# A nanobody against HemK methyltransferase family member 1

A tryptophan on a β-strand marks this site on HemK methyltransferase family member 1, with a second tryptophan on a nearby helix. The target comes from the mammalian group Boreoeutheria, and its sequence may cover just one domain. Every structure and binding outcome here is computed, and nothing was measured.

Target: MSGSRAGCCFSGLVGGSGSAPPPRQELVEWVLEEVAPRPHAVGAQGGPLILEVGCGSGAISLSLLSQLPQSRVIAVDKGEASICLTRENAQRLRLQDRIWIVPLDVTLEGSWAHLLSWGPMDLVVSNPPYVFHQDMEQLAPEILSYEDPAALDGGEKGMDIITHILALAPRLLKDSGSIFLEVDPRHPELVGGWLQSRPDLSLHLVAVRKDFCGRPRFLHIRRSGPQRGCPVHAWPGPQPARVPG

Starting nanobody: EVQLVESGGGLVQPGGSLRLSCAASGRTDSIKFMGWYRQAPGKGRELVAGILVGLSLPGYADSVKGRFTISRDNAKNTLYLQMNSLRPEDTAVYYCAFGTSDEAAGYEEDIDYWGQGTLVTVSS

Folding the sequences together gives this model.
Amino acid sequence: MSGSRAGCCFSGLVGGSGSAPPPRQELVEWVLEEVAPRPHAVGAQGGPLILEVGCGSGAISLSLLSQLPQSRVIAVDKGEASICLTRENAQRLRLQDRIWIVPLDVTLEGSWAHLLSWGPMDLVVSNPPYVFHQDMEQLAPEILSYEDPAALDGGEKGMDIITHILALAPRLLKDSGSIFLEVDPRHPELVGGWLQSRPDLSLHLVAVRKDFCGRPRFLHIRRSGPQRGCPVHAWPGPQPARVPG
Amino acid sequence: EVQLVESGGGLVQPGGSLRLSCAASGRTDSIKFMGWYRQAPGKGRELVAGILVGLSLPGYADSVKGRFTISRDNAKNTLYLQMNSLRPEDTAVYYCAFGTSDEAAGYEEDIDYWGQGTLVTVSS
Repeated sequence: MSGSRAGCCFSGLVGGSGSAPPPRQELVEWVLEEVAPRPHAVGAQGGPLILEVGCGSGAISLSLLSQLPQSRVIAVDKGEASICLTRENAQRLRLQDRIWIVPLDVTLEGSWAHLLSWGPMDLVVSNPPYVFHQDMEQLAPEILSYEDPAALDGGEKGMDIITHILALAPRLLKDSGSIFLEVDPRHPELVGGWLQSRPDLSLHLVAVRKDFCGRPRFLHIRRSGPQRGCPVHAWPGPQPARVPG
Repeated sequence: EVQLVESGGGLVQPGGSLRLSCAASGRTDSIKFMGWYRQAPGKGRELVAGILVGLSLPGYADSVKGRFTISRDNAKNTLYLQMNSLRPEDTAVYYCAFGTSDEAAGYEEDIDYWGQGTLVTVSS
């Protein structure tokens, strides 16, 4: 059973196993490999603007901020505990001036609409809740007692957050901007198929990287602008917002 | 306590330009968001442009991107809005708005200080 890396609250910053790197460290390392040597991908002012969706403890964002001194992060999460923890960790690391931490449920389209004002981003990163509903019943009790179940639940087939991110990313990312995701090993095929069904988004799955156990865990998806004119029919786009408040 | 005073509004022809200013007085060291909202007759107040202060990151409503530029002068505690290529639909009362919340991303309910507003009329 694949575990969610978003479930490493508190333990993600205070300690870790010495025997294997946690997957979110591998995601950070891949992002660093892709952005450090590319001036066109990192904003003209000397550092990338990064959106993290589902920031949890802030581990990904704070690692990126530490290793990219001119980077700036907007970090969003729907959980109050995650927001508070990320803020506390940012203050402890003295990174609070380069991160904006916003309570936001990415599945609510009103929330996304407001976020679009702050683009375009150079990068989107996420370790979304991707535990499939059928796998929630198999989680060890100690994981469930330490983790918010909503932080683990990724909806049917674990795709809810992923598809929201992908559907809105073309409007949020710069041309040639990138999305980096930590995912379940079953997701590369699902995401690939979903992207084929949405050629209107102009998103391409560039690479899939395996974790140190050899399982496909990380996706790199890139936006390229439209190469030709408009589609034959009306642009289908993301669904209009149905915001309750 | 912060006080905000807008200036620079007026009547302008379509295609013209105006520069709005917002002079802030008082203790501004806790301000996390600075922005401009506008309210057209019969409509709700909407975000036009803002700055996430810690990130020095400007943001813009889709309707004004490429035409309006927000900026600030920290030494003078003044926020500016340069409005170019003005259109009749830009006619509104423009309000300076400051927020103190770390979570303020330009939502109206998170604004703590409002100016009195300055009228911009775009008409031939």

Residues are numbered sequentially along each chain, without an antibody numbering scheme. Each variant is made from, and compared with, the parent sequence, meaning the best design so far. Edited residues always belong to the binder.

## CDR2 beside the tryptophans

What does G59L do in CDR2? The variant is far less likely to bind, by the model. G59 only grazes the target's S117 and W118, and with leucine there the model finds no reliable binding arrangement. Glycine has no side chain, so its light contact may reflect a gap too narrow for one.

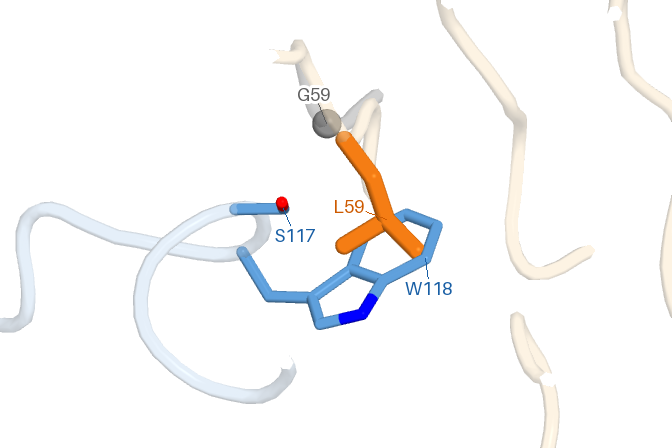
G59L is overlaid on the earlier pose near S117 and W118, with the old side chain gray, the new one orange and target residues blue. Here and below, any dashes link polar atoms that lie close in one sampled model; some don't hold up in repeat predictions, and the text doesn't count them.

How does L52P, also in CDR2, fare? Predicted affinity decreases sharply. L52 rests against both target tryptophans, W100 and W118, whereas the proline variant cannot be placed with confidence. Proline has less nonpolar reach and restricts the backbone, and either could be responsible.

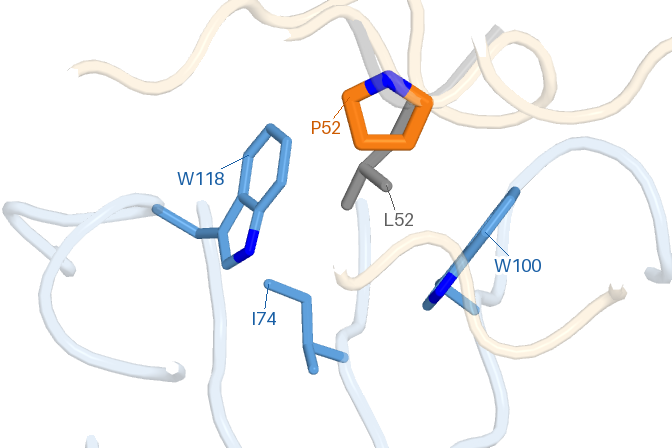
L52P is overlaid on the earlier pose near target I74, W100 and W118.

## CDR3 and CDR1

What follows from S101F in CDR3? It is predicted to be tolerated, with no real gain, so the parent sequence stays. Serine brushes the target's W100, and phenylalanine makes no consistent target contact. Binder A105 gains contact with W100 but loses its backbone hydrogen bond to W118. The added ring apparently finds no partner.

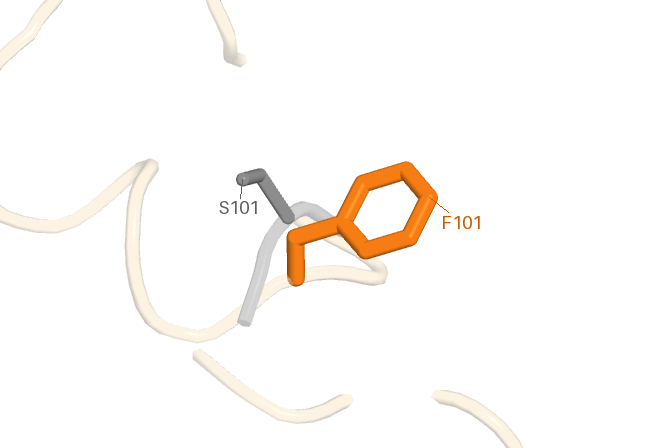
S101F is shown with no target residue close enough to draw.

What happens when F33W in CDR1, S56R in CDR2 and D102G in CDR3 come together? The variant underperforms in silico. W33 lies against the target's W118 as phenylalanine did, and position 56 still only skims target R72. G102 gives up the aspartate's salt bridge to target R87 and just brushes W100. Binder A104 and A105 also lose their backbone hydrogen bonds to W100 and W118. These polar losses could explain the decline, but no single edit can be blamed.

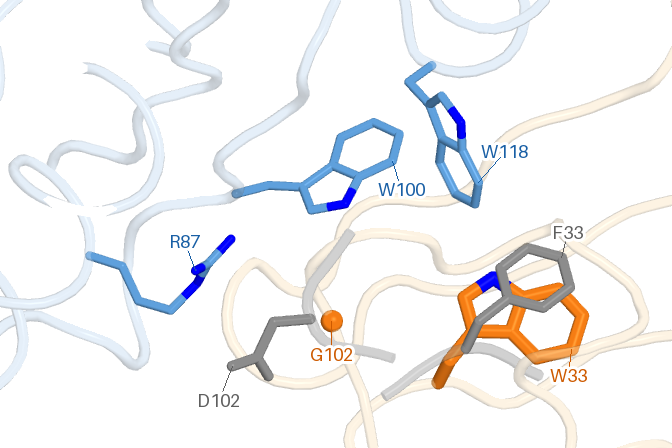
F33W and D102G are shown with target R87, W100 and W118.

## CDR2 between the strands and the helix

What is the effect of L55Y? It is predicted to be severely damaging. L55 nestles among the target's R72, R98, I99 and W100, and its backbone forms a hydrogen bond to R72. With tyrosine, no dependable pose emerges. A broad, rigid ring with a polar tip may not fit the space leucine occupies.

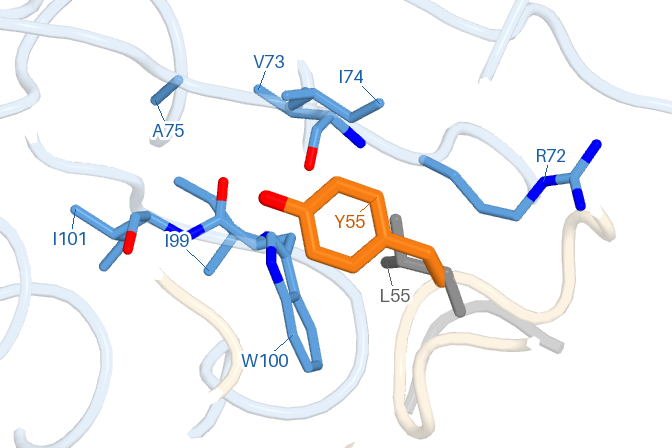
L55Y is overlaid on the earlier pose near target residues including R72, I74, I99 and W100.

How does G59I compare with the parent sequence? This variant is expected to be a weaker binder. Isoleucine presses against the target's S117 and W118 more fully than glycine, and binder D102 and Y107 gain contacts with target W100 and V102, respectively. However, binder F33 and L52 lose touch with W118, and A104 loses its backbone hydrogen bond to W100. The new side chain seems to displace its neighbours' contacts.

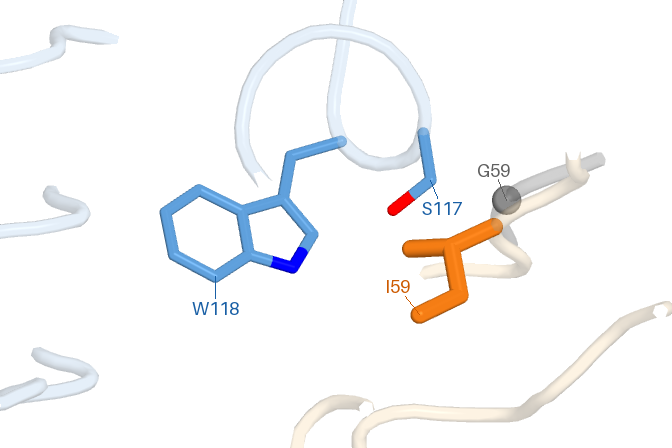
G59I is shown beside target S117 and W118.

What does the shorter side chain of L55V do? Predicted affinity decreases. Valine keeps the backbone hydrogen bond to target R72, but of leucine's packing partners it retains only R98. The pose shifts, and binder A104 loses its hydrogen bond to W100. Valine is probably too short to fill this space.

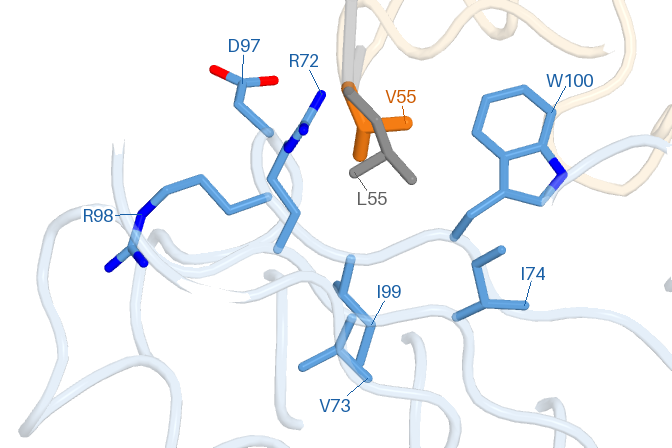
L55V is shown among target residues including R72, R98, I99 and W100.

What comes of G54R? The variant outperforms in silico and becomes the parent sequence. Glycine makes only glancing contact with the target's D97 and W100, while arginine lies along D97 and forms a salt bridge with it. Binder A105 also gains contact with W100, and Y107 forms a hydrogen bond to the backbone of target S111. A long, positive side chain plausibly suits this acidic spot on a target loop.

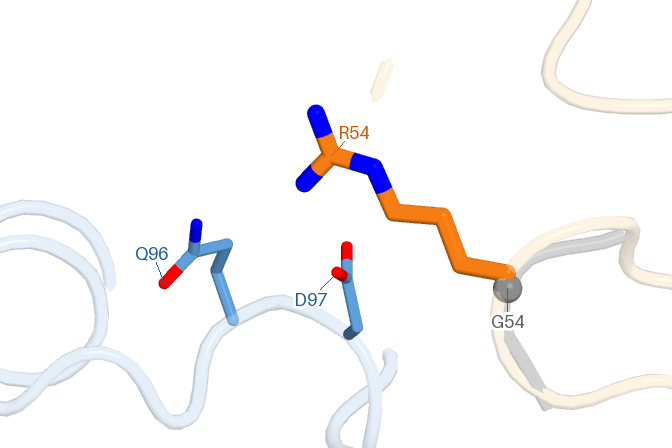
G54R is shown with target Q96 and D97.

How does L55M fare with R54 in place? It is predicted to be advantageous and is carried forward. Methionine keeps leucine's packing against the target's R72, R98, I99 and W100. The backbone hydrogen bond to R72 now comes from binder S56 instead of position 55, and A105 settles against W118. Binder E103 loses its packing against R87, while A104 and Y107 lose their hydrogen bonds to W100 and S111.

These exchanges do not clearly explain the gain. A slim, flexible chain may simply fit better than leucine, in a space that valine underfills and tyrosine crowds.

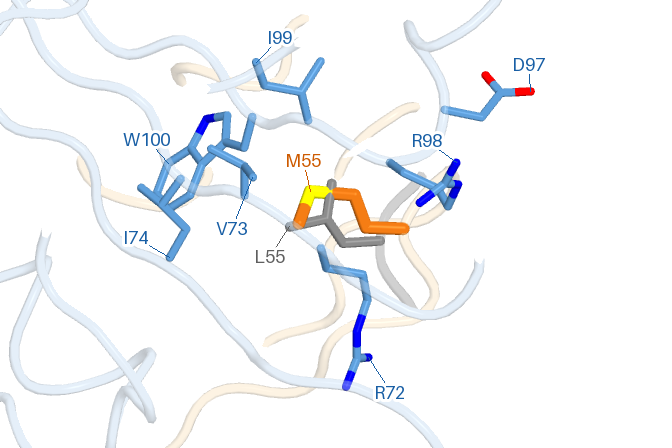
L55M is shown among target residues including R72, R98, I99 and W100.

What does G59L do in a parent sequence carrying R54 and M55? The variant is expected to be a much weaker binder. This time there is a pose to inspect, with leucine against the target's W118, which glycine only grazed. Binder F33 loses W118, and R54 trades its D97 salt bridge for hydrogen bonds to the backbones of Q96 and I99. Binder L57 gains contact with target I74. Bulk at position 59 appears to disturb contacts well beyond its own.

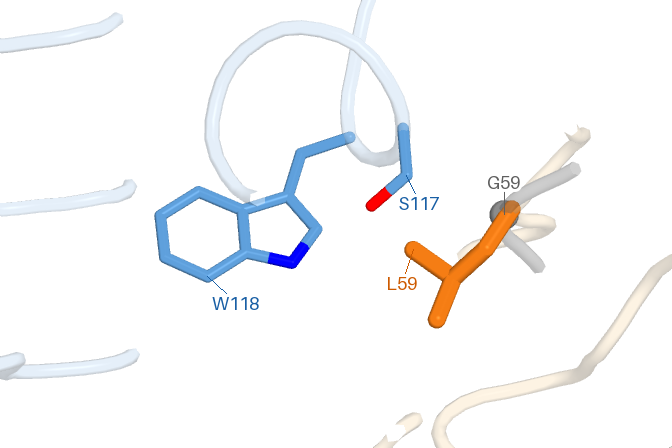
G59L is shown beside target S117 and W118.

How does the more polar G59H behave? It underperforms in silico by a wide margin. Histidine leans on the target's S117 and W118 and forms a hydrogen bond to the S117 backbone, none of which glycine's light touch matches. Binder E103 loses its salt bridge to R87, though the contacts alone hardly explain so large a drop. The results for leucine, isoleucine and histidine together suggest that this position has little room.

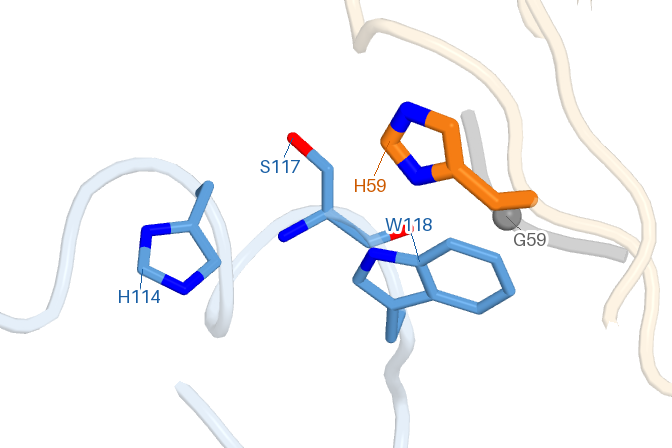
G59H is shown with target H114, S117 and W118.

## Position 56 and the surrounding loops

What is the combined effect of F33L, S56F and L57V? Predicted affinity decreases steeply. In the parent sequence, F33 meets the target's W118, L57 meets L49 and W118, and the S56 backbone bonds to R72. The variant has no trustworthy pose. Shrinking the side chains around W118 is a plausible cause, but the effect of S56F cannot be separated out.

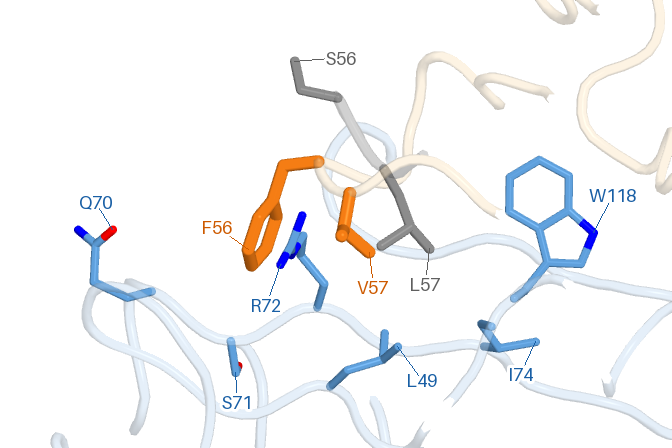
L57V and S56F are overlaid on the earlier pose near target residues including L49, R72, I74 and W118.

What about S56V together with the CDR3 edits E103R and Y107H? The variant is much less likely to bind, by the model. Before the edits, S56 bonds to target R72, E103 forms a salt bridge with R87 and touches P103, and Y107 rests on H114. Afterwards the model cannot settle on a complex. Arginine facing R87 could turn attraction into repulsion, although either of the other edits may contribute.

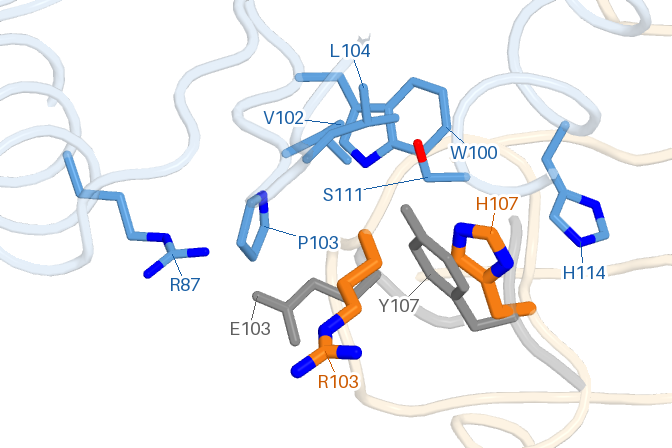
E103R and Y107H are overlaid on the earlier pose near target residues including R87, P103 and H114.

What does S56H do alone? Predicted affinity is essentially unchanged, and the parent sequence is kept. Histidine makes the same backbone hydrogen bond to target R72 as serine. This position seems to work through its main chain, which would leave some freedom in the side chain.

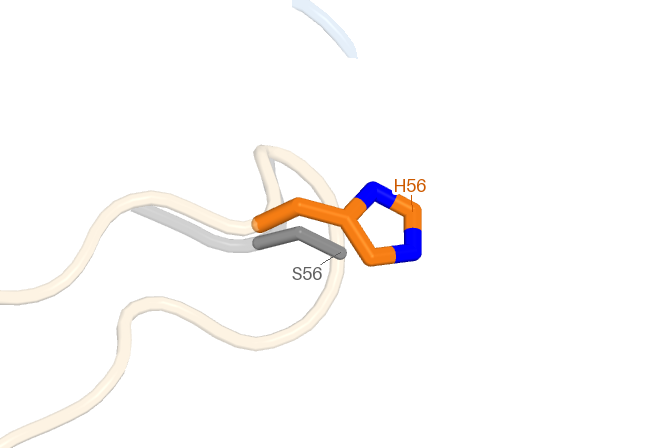
S56H is shown with no target residue close enough to draw.

How do S56G and the CDR3 edits A104G and G106L work together? The variant is expected to be a stronger binder, and all of its edits are kept. G56 preserves the backbone hydrogen bond to target R72, and position 104 has no lasting target contact before or after. L106 retains glycine's backbone hydrogen bond to target H114 and adds packing against W100 and H114. Binder D102 loses a backbone hydrogen bond to W100. Leucine covering these rings is an appealing explanation, but no variant isolates it.

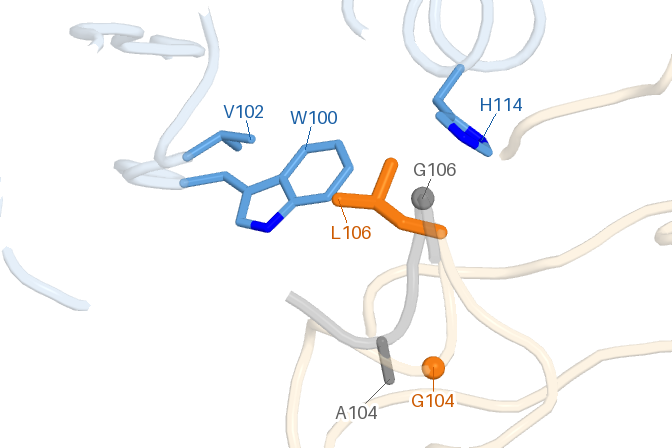
G106L and A104G are shown with target W100, V102 and H114.

## The whole interface

The best design overall carries G54R, L55M, S56G, A104G and G106L. It far outperforms the starting nanobody in silico, and its interface is predicted with confidence.

Final nanobody: EVQLVESGGGLVQPGGSLRLSCAASGRTDSIKFMGWYRQAPGKGRELVAGILVRMGLPGYADSVKGRFTISRDNAKNTLYLQMNSLRPEDTAVYYCAFGTSDEGALYEEDIDYWGQGTLVTVSS

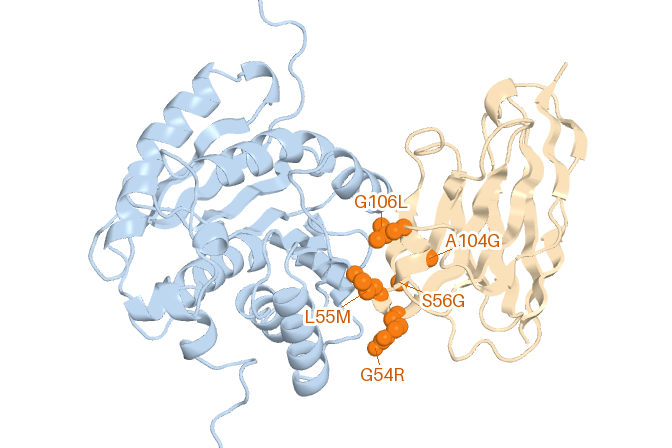
The final complex is shown with the target pale blue, the binder pale orange and side chains that differ from the start as orange spheres.

The predictions favor nonpolar cover for the target's two tryptophans. Binder F33, L52, L57 and A105 surround W118, while L52, M55, A105 and L106 meet W100, as does D102. Position 55 does best with a long, flexible, nonpolar side chain, and position 54 with an arginine that can pair with target D97.

Hydrogen bonds involving backbone atoms complete the modelled interface. They link binder M55 and G56 to target R72, A105 to W118, and L106 to H114, and they link framework residues Y60 and K65 to target S117 and L116.

The predictions favor keeping glycine at 59 and avoiding proline at 52 and tyrosine or valine at 55. Extra bulk at 56 or 101 brings no predicted gain. Combined edits also suggest caution about shrinking F33 and L57 or replacing the acidic residues at 102 and 103, although those changes were never tested alone.